# Shaping a minibinder for a Xanthocytophaga lipocalin-like domain

The target is a lipocalin-like domain-containing protein from Xanthocytophaga.

Target sequence: MENKNLILVRSFIRNHRYRLLMVGLLFMYSCNLLDEEVLNSRKAFIGSYSIQQKCGNSQDPYTLVITEGSSSSEILLSGIEPFGDEIIATISGNILTISSQSVRLKGQTASAKVSGSGTLTDGSIIEINFEFDFGGTTSCKATGYKL

Starting minibinder: DIRRELERIERAVEALEEIVERRKPPSPFLRRFIRDKLQSLISQVERAVSSQKDWRFIRLFFQVEFLLAIIEEQ

The two are predicted to dock like this:
Amino acid sequence: MENKNLILVRSFIRNHRYRLLMVGLLFMYSCNLLDEEVLNSRKAFIGSYSIQQKCGNSQDPYTLVITEGSSSSEILLSGIEPFGDEIIATISGNILTISSQSVRLKGQTASAKVSGSGTLTDGSIIEINFEFDFGGTTSCKATGYKL
Amino acid sequence: DIRRELERIERAVEALEEIVERRKPPSPFLRRFIRDKLQSLISQVERAVSSQKDWRFIRLFFQVEFLLAIIEEQ
């Protein structure tokens, strides 16, 4: 009569192992989803953008190229007027942040300190508000769409 | 407040002068940006000259006019 109880206990134990394996697989899948979400957030920014930039009264079209930075949360902004080197930004969701940094001016040895922030809407519409110190502080708004 | 404005204008003019007086001309964006800044600075200096008769504001006026002439000739 003990054999039926032993069979039920072993069957119960095997069912708990499958549940533990399924929980483990879900946990591993959840970890991969978190990593993928961070990489997808940066990946959404990557690309070329047609920009219209307003600094005071001037309006300037140019192409912005966004590439991967050195860390998974960093992107490089190339082509922002008046800068000749890449600007480093960090991303969080659809928000980019430009921490205060000195960036070389286009065609010059001189640099200007730049800082700002921006947003990416629907993975295609970008808005970057930044300011830089050169001959005084200048505030600019770059808006555009992914090409 | 006027003294602080003079120092701000002086630093702005010095920064713009470094670009304007370089042997290599600035990019079209920088040239337009510098010209617009210099035109704004003329207005600021003119107001300052009217309110305070300091030789330094008069010197800044001529310095800005000189830089504007260089930019416009390029």

All structures and binding effects described here come from computer prediction, not from laboratory measurement.

## Helix 1 at position 12

The first substitution is Ala12→Asn, in the binder's helix 1. Ala12 has no contacts to describe, because the starting design cannot be placed reliably on the target. Might this variant be expected to bind more poorly? No, it should bind better. The binder now settles into a definite position, with Asn12 resting against the target's Gly135 and hydrogen bonding to the backbone of Gly136. Glycines leave a loop's backbone exposed, which probably suits a short amide. This variant becomes the parent sequence, the one that new substitutions are made on and compared with.

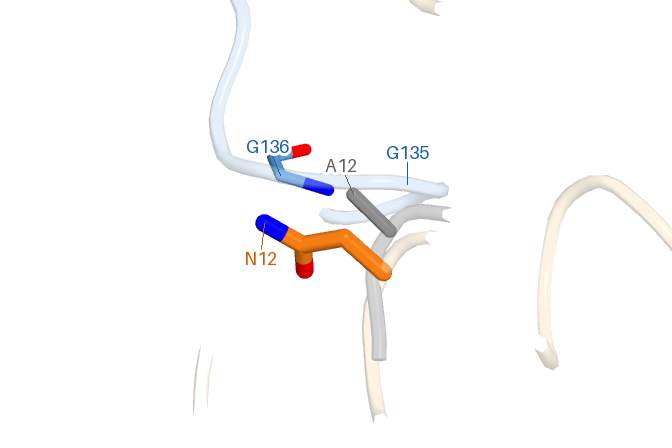
Ala12→Asn beside the target's Gly135 and Gly136, with the old side chain in gray, the new one in orange and target residues in blue. The close-ups each come from a single predicted structure, whose polar contacts are dashed; the discussion ignores those that don't recur across predictions.

If we introduce Asn12→Glu, replacing the amide that meets Gly135 and Gly136, should we expect the binder to improve? No, expect a decline. The binder loses its well-defined placement. Glutamate is longer, negatively charged and unable to donate a hydrogen bond, any of which could make it a poor partner for this backbone. Asn12 stays.

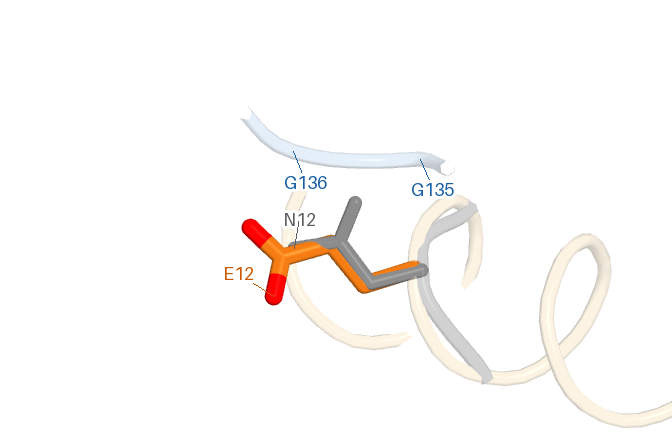
Asn12→Glu, with the target's Gly135 and Gly136.

## Helix 2, the connecting loop and helix 3

The binder's Lys37, in helix 2, hydrogen bonds to the target's Thr138 and to the backbone of Thr137. How does a Lys37→Val variant compare with the parent sequence? It is predicted to bind far more weakly, and no reliable binding arrangement emerges. Valine has neither lysine's reach nor its amino group, so the loss of those hydrogen bonds is a likely cause. Lys37 is retained.

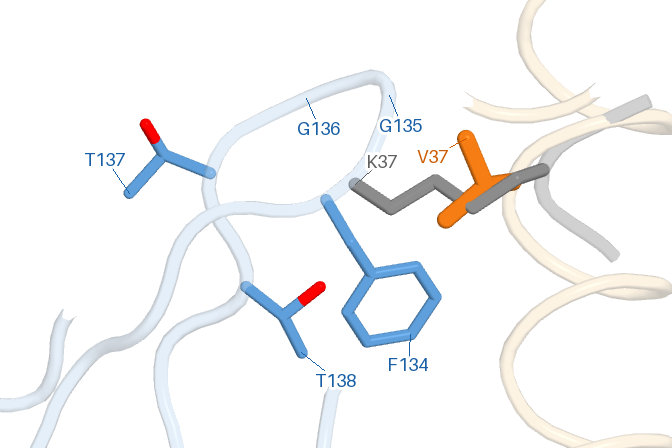
Lys37→Val near the target's Phe134 through Thr138.

Lys24, in the loop between the binder's first two helices, only grazes the target's Gly107 and Gln108. In which direction does Lys24→Asn push binding? Nowhere much, according to the prediction. Asn24 brushes the same residues just as lightly, suggesting that lysine's charge and length add little here. The parent sequence is unchanged.

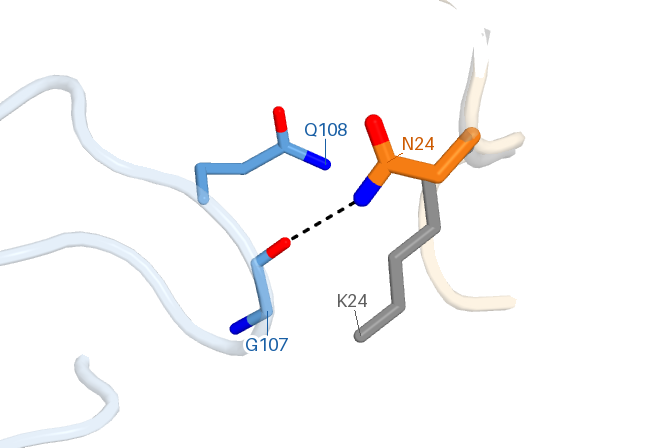
Lys24→Asn next to the target's Gly107 and Gln108.

Does Lys37→Ser, which puts a small polar residue in place of the lysine bonded to Thr137 and Thr138, render the binder less effective? Yes, it is predicted to be much less effective, and its position on the target again becomes uncertain. Serine can form hydrogen bonds but is probably too short to make these. Together with valine, it suggests that this site needs length, positive charge or both. The lysine stays.

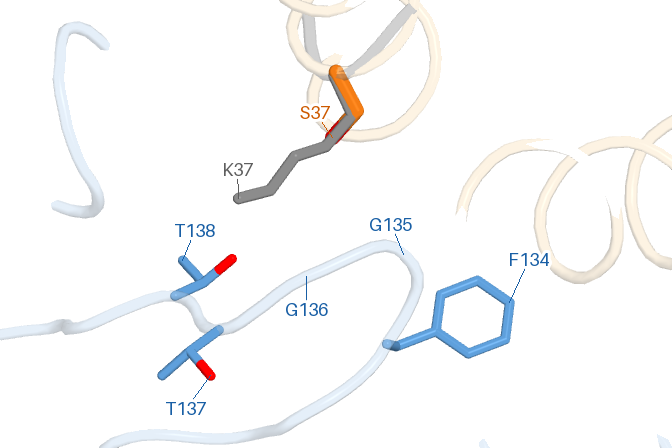
Lys37→Ser, with the variant overlaid on the parent's pose near the target's Phe134 through Thr138.

Glu72, near the end of the binder's helix 3, has no consistent contact with the target. Might Glu72→Ala be expected to weaken binding? No, binding should be similar. Ala72 also stays clear of the target, so removing the charge presumably disturbs nothing at the interface. The substitution is not adopted.

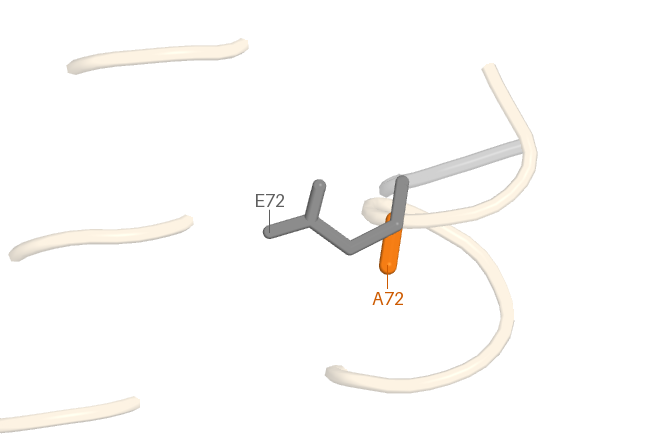
Glu72→Ala, with no target residue close enough to draw.

## Helix 1 along the target's loops

The binder's Ala15 sits against the target's Phe134, about one helical turn from Asn12. If we introduce Ala15→Gln, should we expect an improvement? Yes, a large improvement is expected. Gln15 keeps the contact with Phe134 and adds a hydrogen bond to the backbone of Gly135, while the binder's Arg22 comes to lie against the target's Gln108. Two amides now hold neighboring glycines, which plausibly steadies the whole helix along that loop. This is the new parent sequence.

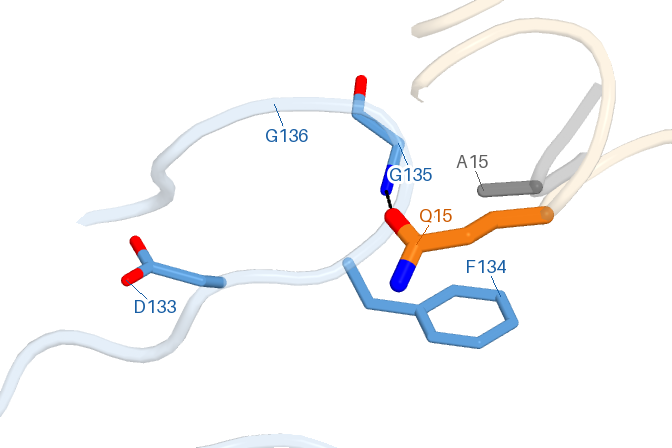
Ala15→Gln alongside the target's Asp133, Phe134, Gly135 and Gly136.

Arg22, toward the end of helix 1, both leans on and hydrogen bonds to the target's Gln108. How does an Arg22→Ser variant bind by comparison? It is predicted to bind more tightly. Ser22 itself hardly reaches Gln108, but the binder's Lys24 now nestles against that residue and hydrogen bonds to it through its own backbone. Removing the bulky arginine may give the binder's loop room to approach. Ser22 is carried forward.

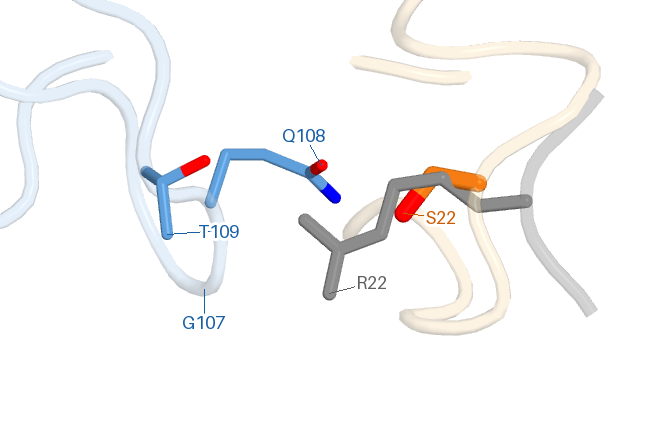
Arg22→Ser beside the target's Gly107, Gln108 and Thr109.

Asn12 still rests on Gly135 and bonds to the Gly136 backbone. In which direction does Asn12→Tyr push binding? Sharply downward in the prediction, with no dependable placement left. Tyrosine's large ring probably cannot fit where asparagine does while keeping its hydroxyl in reach of the same backbone. As with glutamate, a longer side chain seems ill suited here, and Asn12 remains.

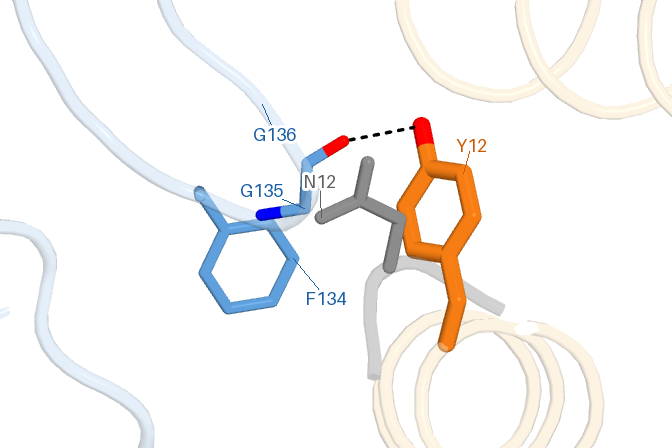
Asn12→Tyr by the target's Phe134, Gly135 and Gly136.

## The face formed by helices 1 and 2

This variant combines Glu18→Leu in helix 1 with Leu30→Lys and Phe33→Asn in helix 2. In the parent sequence, Glu18 skims the target's Thr109 and Ala110, Leu30 lies against Leu105 and Gln108, and Phe33 against Phe132 and Thr138. Does the combination render the binder less effective? Yes, far less effective by prediction, and it no longer docks convincingly. Putting a charge and a small amide against a largely hydrophobic patch is a plausible cause, though no single substitution can be blamed. None is kept.

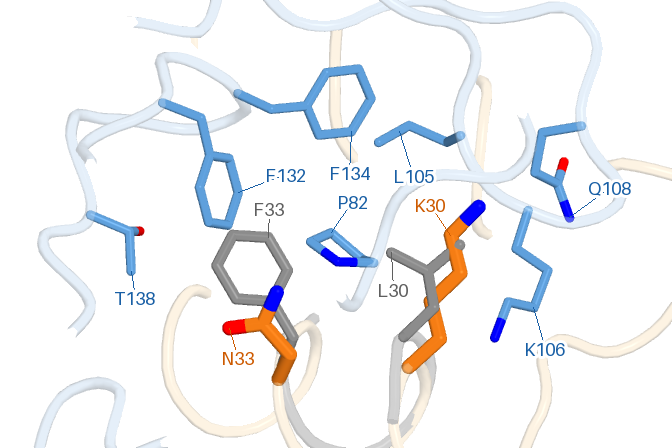
Leu30→Lys and Phe33→Asn, with the variant overlaid on the parent's pose near target residues including Leu105, Gln108, Phe132 and Thr138.

Gln15→Tyr, Lys24→Ser and Pro26→Gly also arrive together. Gln15 touches the target's Phe134 and bonds to the Gly135 backbone, Lys24 holds Gln108, and Pro26, in the same binder loop, just brushes Gln108. Might this variant be expected to bind more poorly? Yes, much poorer binding is expected.

Tyr15 still meets Phe134 but bonds to the backbone of the target's Ser111 instead. Ser24 bonds to the Gly107 backbone, and Gly26 makes no lasting contact. The binder's Ile19, Ser22 and Ser27 gain contacts with Ala110, Gln108 and Lys106, respectively. Meanwhile Asn12 loses its bond to Gly136, Phe29 leaves the target's Pro82, and Phe33 leaves Phe132. The binder appears to shift away from its earlier anchors, although the cause cannot be assigned among the three substitutions. The parent sequence stands.

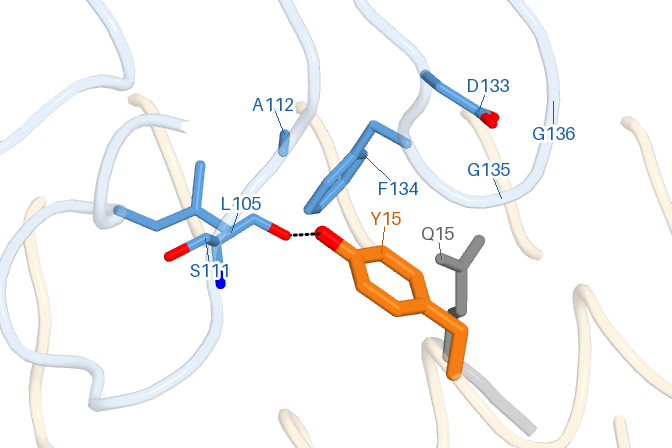
Gln15→Tyr among target residues including Ser111, Phe134, Gly135 and Gly136.

The binder's Ile19 touches the target's Gln108 and Phe134, Leu30 touches Leu105 and Gln108, and Phe33 touches Phe132 and Thr138. If we introduce Ile19→Val, Leu30→Thr and Phe33→Met together, should we expect the binder to improve? Yes, improvement is expected.

Val19 keeps both of its predecessor's partners, Thr30 only grazes Pro82, and Met33 lies against both Phe132 and Phe134. Elsewhere, Ser22 gains a hydrogen bond to Gln108 and Lys37 settles against Gly136. Smaller or more flexible side chains may let the helices seat more snugly, and methionine often fits well against aromatic rings. The gain belongs to the three as a group, and all enter the parent sequence.

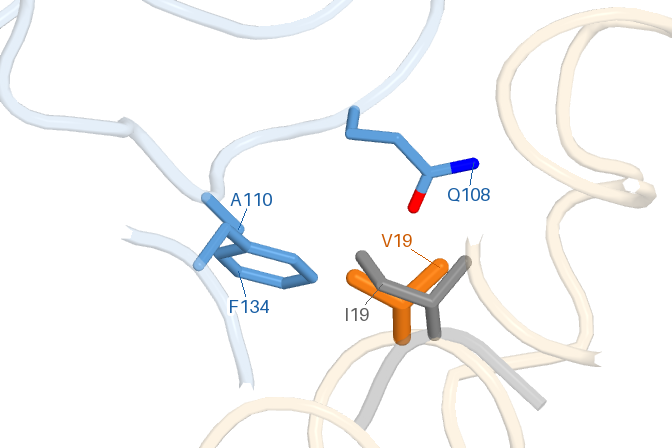
Ile19→Val with the target's Gln108, Ala110 and Phe134.

## Helix 1 and the loop beside Gln108

Ile2→Phe and Arg11→Lys alter helix 1 residues that have no stable target contact, while Pro26→Ile alters the loop residue that skims Gln108. How does a variant with all three compare with the parent sequence? It is predicted to bind about as well. Phe2 and Lys11 remain off the interface, and Ile26 skims Gln108 as proline does. The binder's Arg32 gains a contact with the target's Ser58 while Lys24 loses its backbone bond to Gln108, changes that may be minor or may offset each other. The variant is set aside.

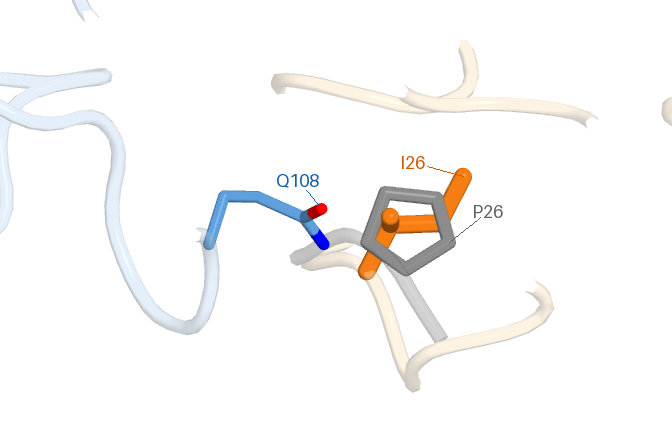
Pro26→Ile near the target's Gln108.

## Helix 2 at the aromatic patch

The binder's Met33 rests against the target's Phe132 and Phe134. In which direction does Met33→Trp push binding? Downward, the prediction says. Trp33 keeps both phenylalanines, reaches Pro82 and Leu105, and hydrogen bonds to Thr138, yet Lys24 loses its backbone bond to Gln108. The bulky ring may nudge the binder out of its preferred seat. The contacts alone do not explain the decline, since the previous variant loses the same bond at no clear cost. Met33 stays.

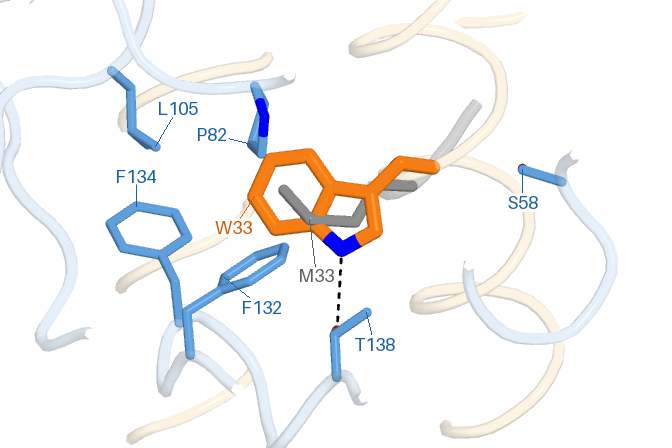
Met33→Trp among target residues including Pro82, Leu105, Phe132, Phe134 and Thr138.

## Around the edges of the interface

Phe62, in the binder's helix 3, makes no regular contact with the target. Does Phe62→Ala render the binder less effective? No, it should be about equally effective. Ala62 is likewise out of contact, which probably explains why losing a whole ring matters so little to predicted binding. The parent sequence keeps its phenylalanine.

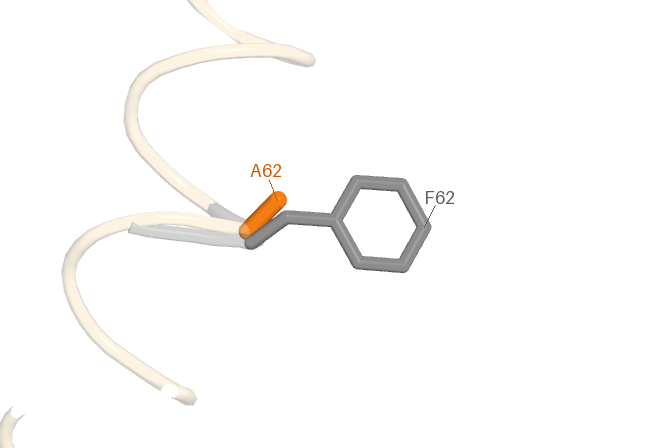
Phe62→Ala, with no target residue within drawing range.

Lys24 now bonds to the target's Gln108 through its backbone. Might Lys24→Leu be expected to bind more poorly? No, binding should be similar. Leu24 preserves that bond and adds some contact with Gln108. Leucine offers the same backbone atoms as lysine, which likely explains the tolerance. Lys24 is left in place.

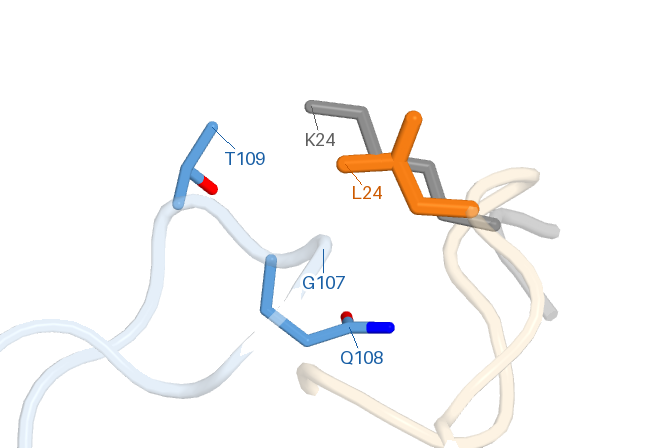
Lys24→Leu beside the target's Gly107, Gln108 and Thr109.

If we introduce Ile2→Phe alone, where the binder's isoleucine has no lasting target contact, should we expect an improvement? No, expect no meaningful change. Phe2 finds no partner either, consistent with this tip of helix 1 lying outside the interface. It is not carried forward.

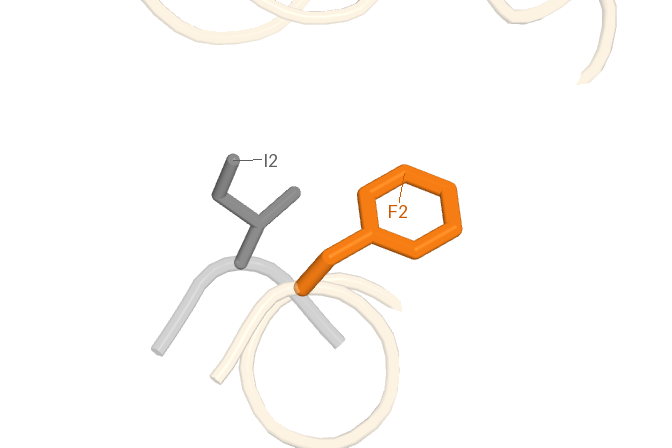
Ile2→Phe, with no target residue near enough to show.

## Along the length of helix 1

Asn12→Thr, Gln15→Thr and Lys24→Thr replace the binder residues that hydrogen bond to the target's Gly136, Gly135 and Gln108, respectively. How does this variant compare with the parent sequence? It is predicted to bind more weakly.

Thr12 touches Gly135, and Thr15 touches Phe134 and Gly135, but neither makes a hydrogen bond. Thr24 keeps the backbone bond to Gln108 and also meets Gly107. The binder's Ser27 and Ile34 gain contacts with Lys106 and Phe134, respectively, while Leu16 leaves Gly135 and Lys37 loses both its Gly136 contact and its bond to Thr137. Threonine may be too short to stand in for the amides, though these substitutions are not tested separately. None is adopted.

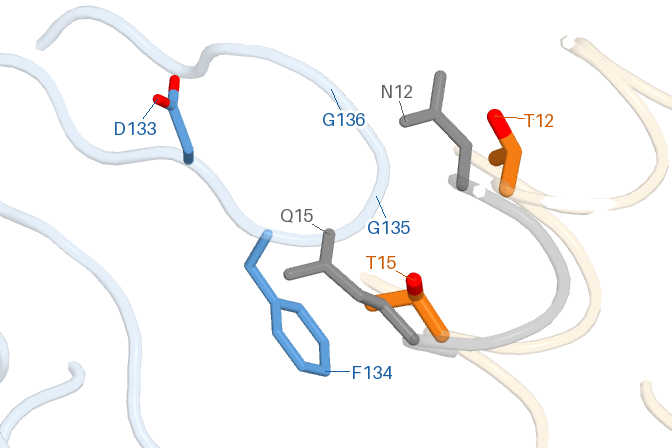
Asn12→Thr and Gln15→Thr along the target's Asp133, Phe134, Gly135 and Gly136.

Leu6, early in the binder's helix 1, has no persistent target contact. In which direction does Leu6→Val push binding? Predicted binding stays put. Val6 also stays away from the target, so the smaller side chain presumably has little to affect. The parent sequence is retained.

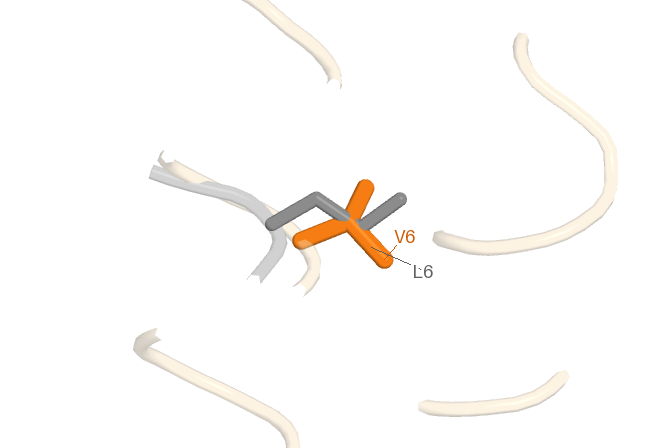
Leu6→Val, with no target residue close enough to appear.

## What this target wants from a binder

The best design carries Ala12→Asn, Ala15→Gln, Ile19→Val, Arg22→Ser, Leu30→Thr and Phe33→Met. It is predicted to bind far better than the starting design, with a confidently modelled interface.

Its sequence: DIRRELERIERNVEQLEEVVESRKPPSPFTRRMIRDKLQSLISQVERAVSSQKDWRFIRLFFQVEFLLAIIEEQ

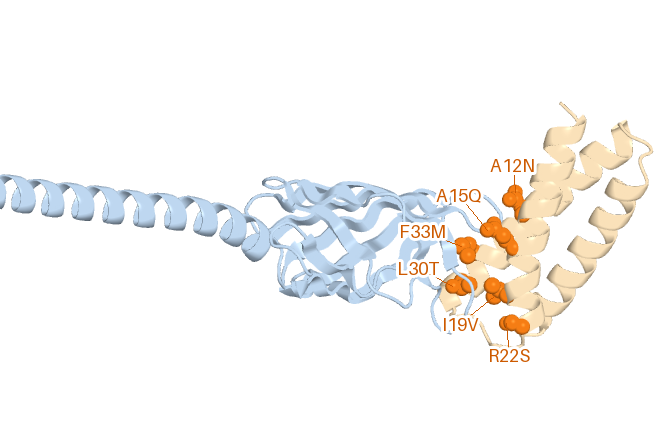
The whole final complex, with the target in pale blue, the binder in pale orange and side chains that differ from the start as orange spheres.

Above all, the predictions favor hydrogen bonds to the target's stretch from Gly135 to Thr138. On the binder, that means a short amide at position 12 for Gly136, a longer amide at 15 for Gly135, and lysine at 37 for Thr137 and Thr138.

Beside those bonds, they favor moderately sized hydrophobic side chains: the binder's Leu16, Val19 and Met33 gather around the target's Phe134, with Met33 also covering Phe132. Near the target's Gln108, a small polar residue at 22 is preferred to arginine, while position 24 contributes its backbone and tolerates different side chains. The binder's Phe29 lies against the target's Cys55, Asp60, Glu81 and Pro82, and Arg32 forms a salt bridge with Asp60, though neither is tested by substitution.

The predictions argue against glutamate or tyrosine at 12, short side chains at 37 and tryptophan at 33. More tentatively, since the evidence comes from combined substitutions, they discourage replacing Gln15 or pairing Lys30 with Asn33. The substitutions at binder positions 2, 6, 62 and 72, all away from the target, leave predicted binding essentially unchanged.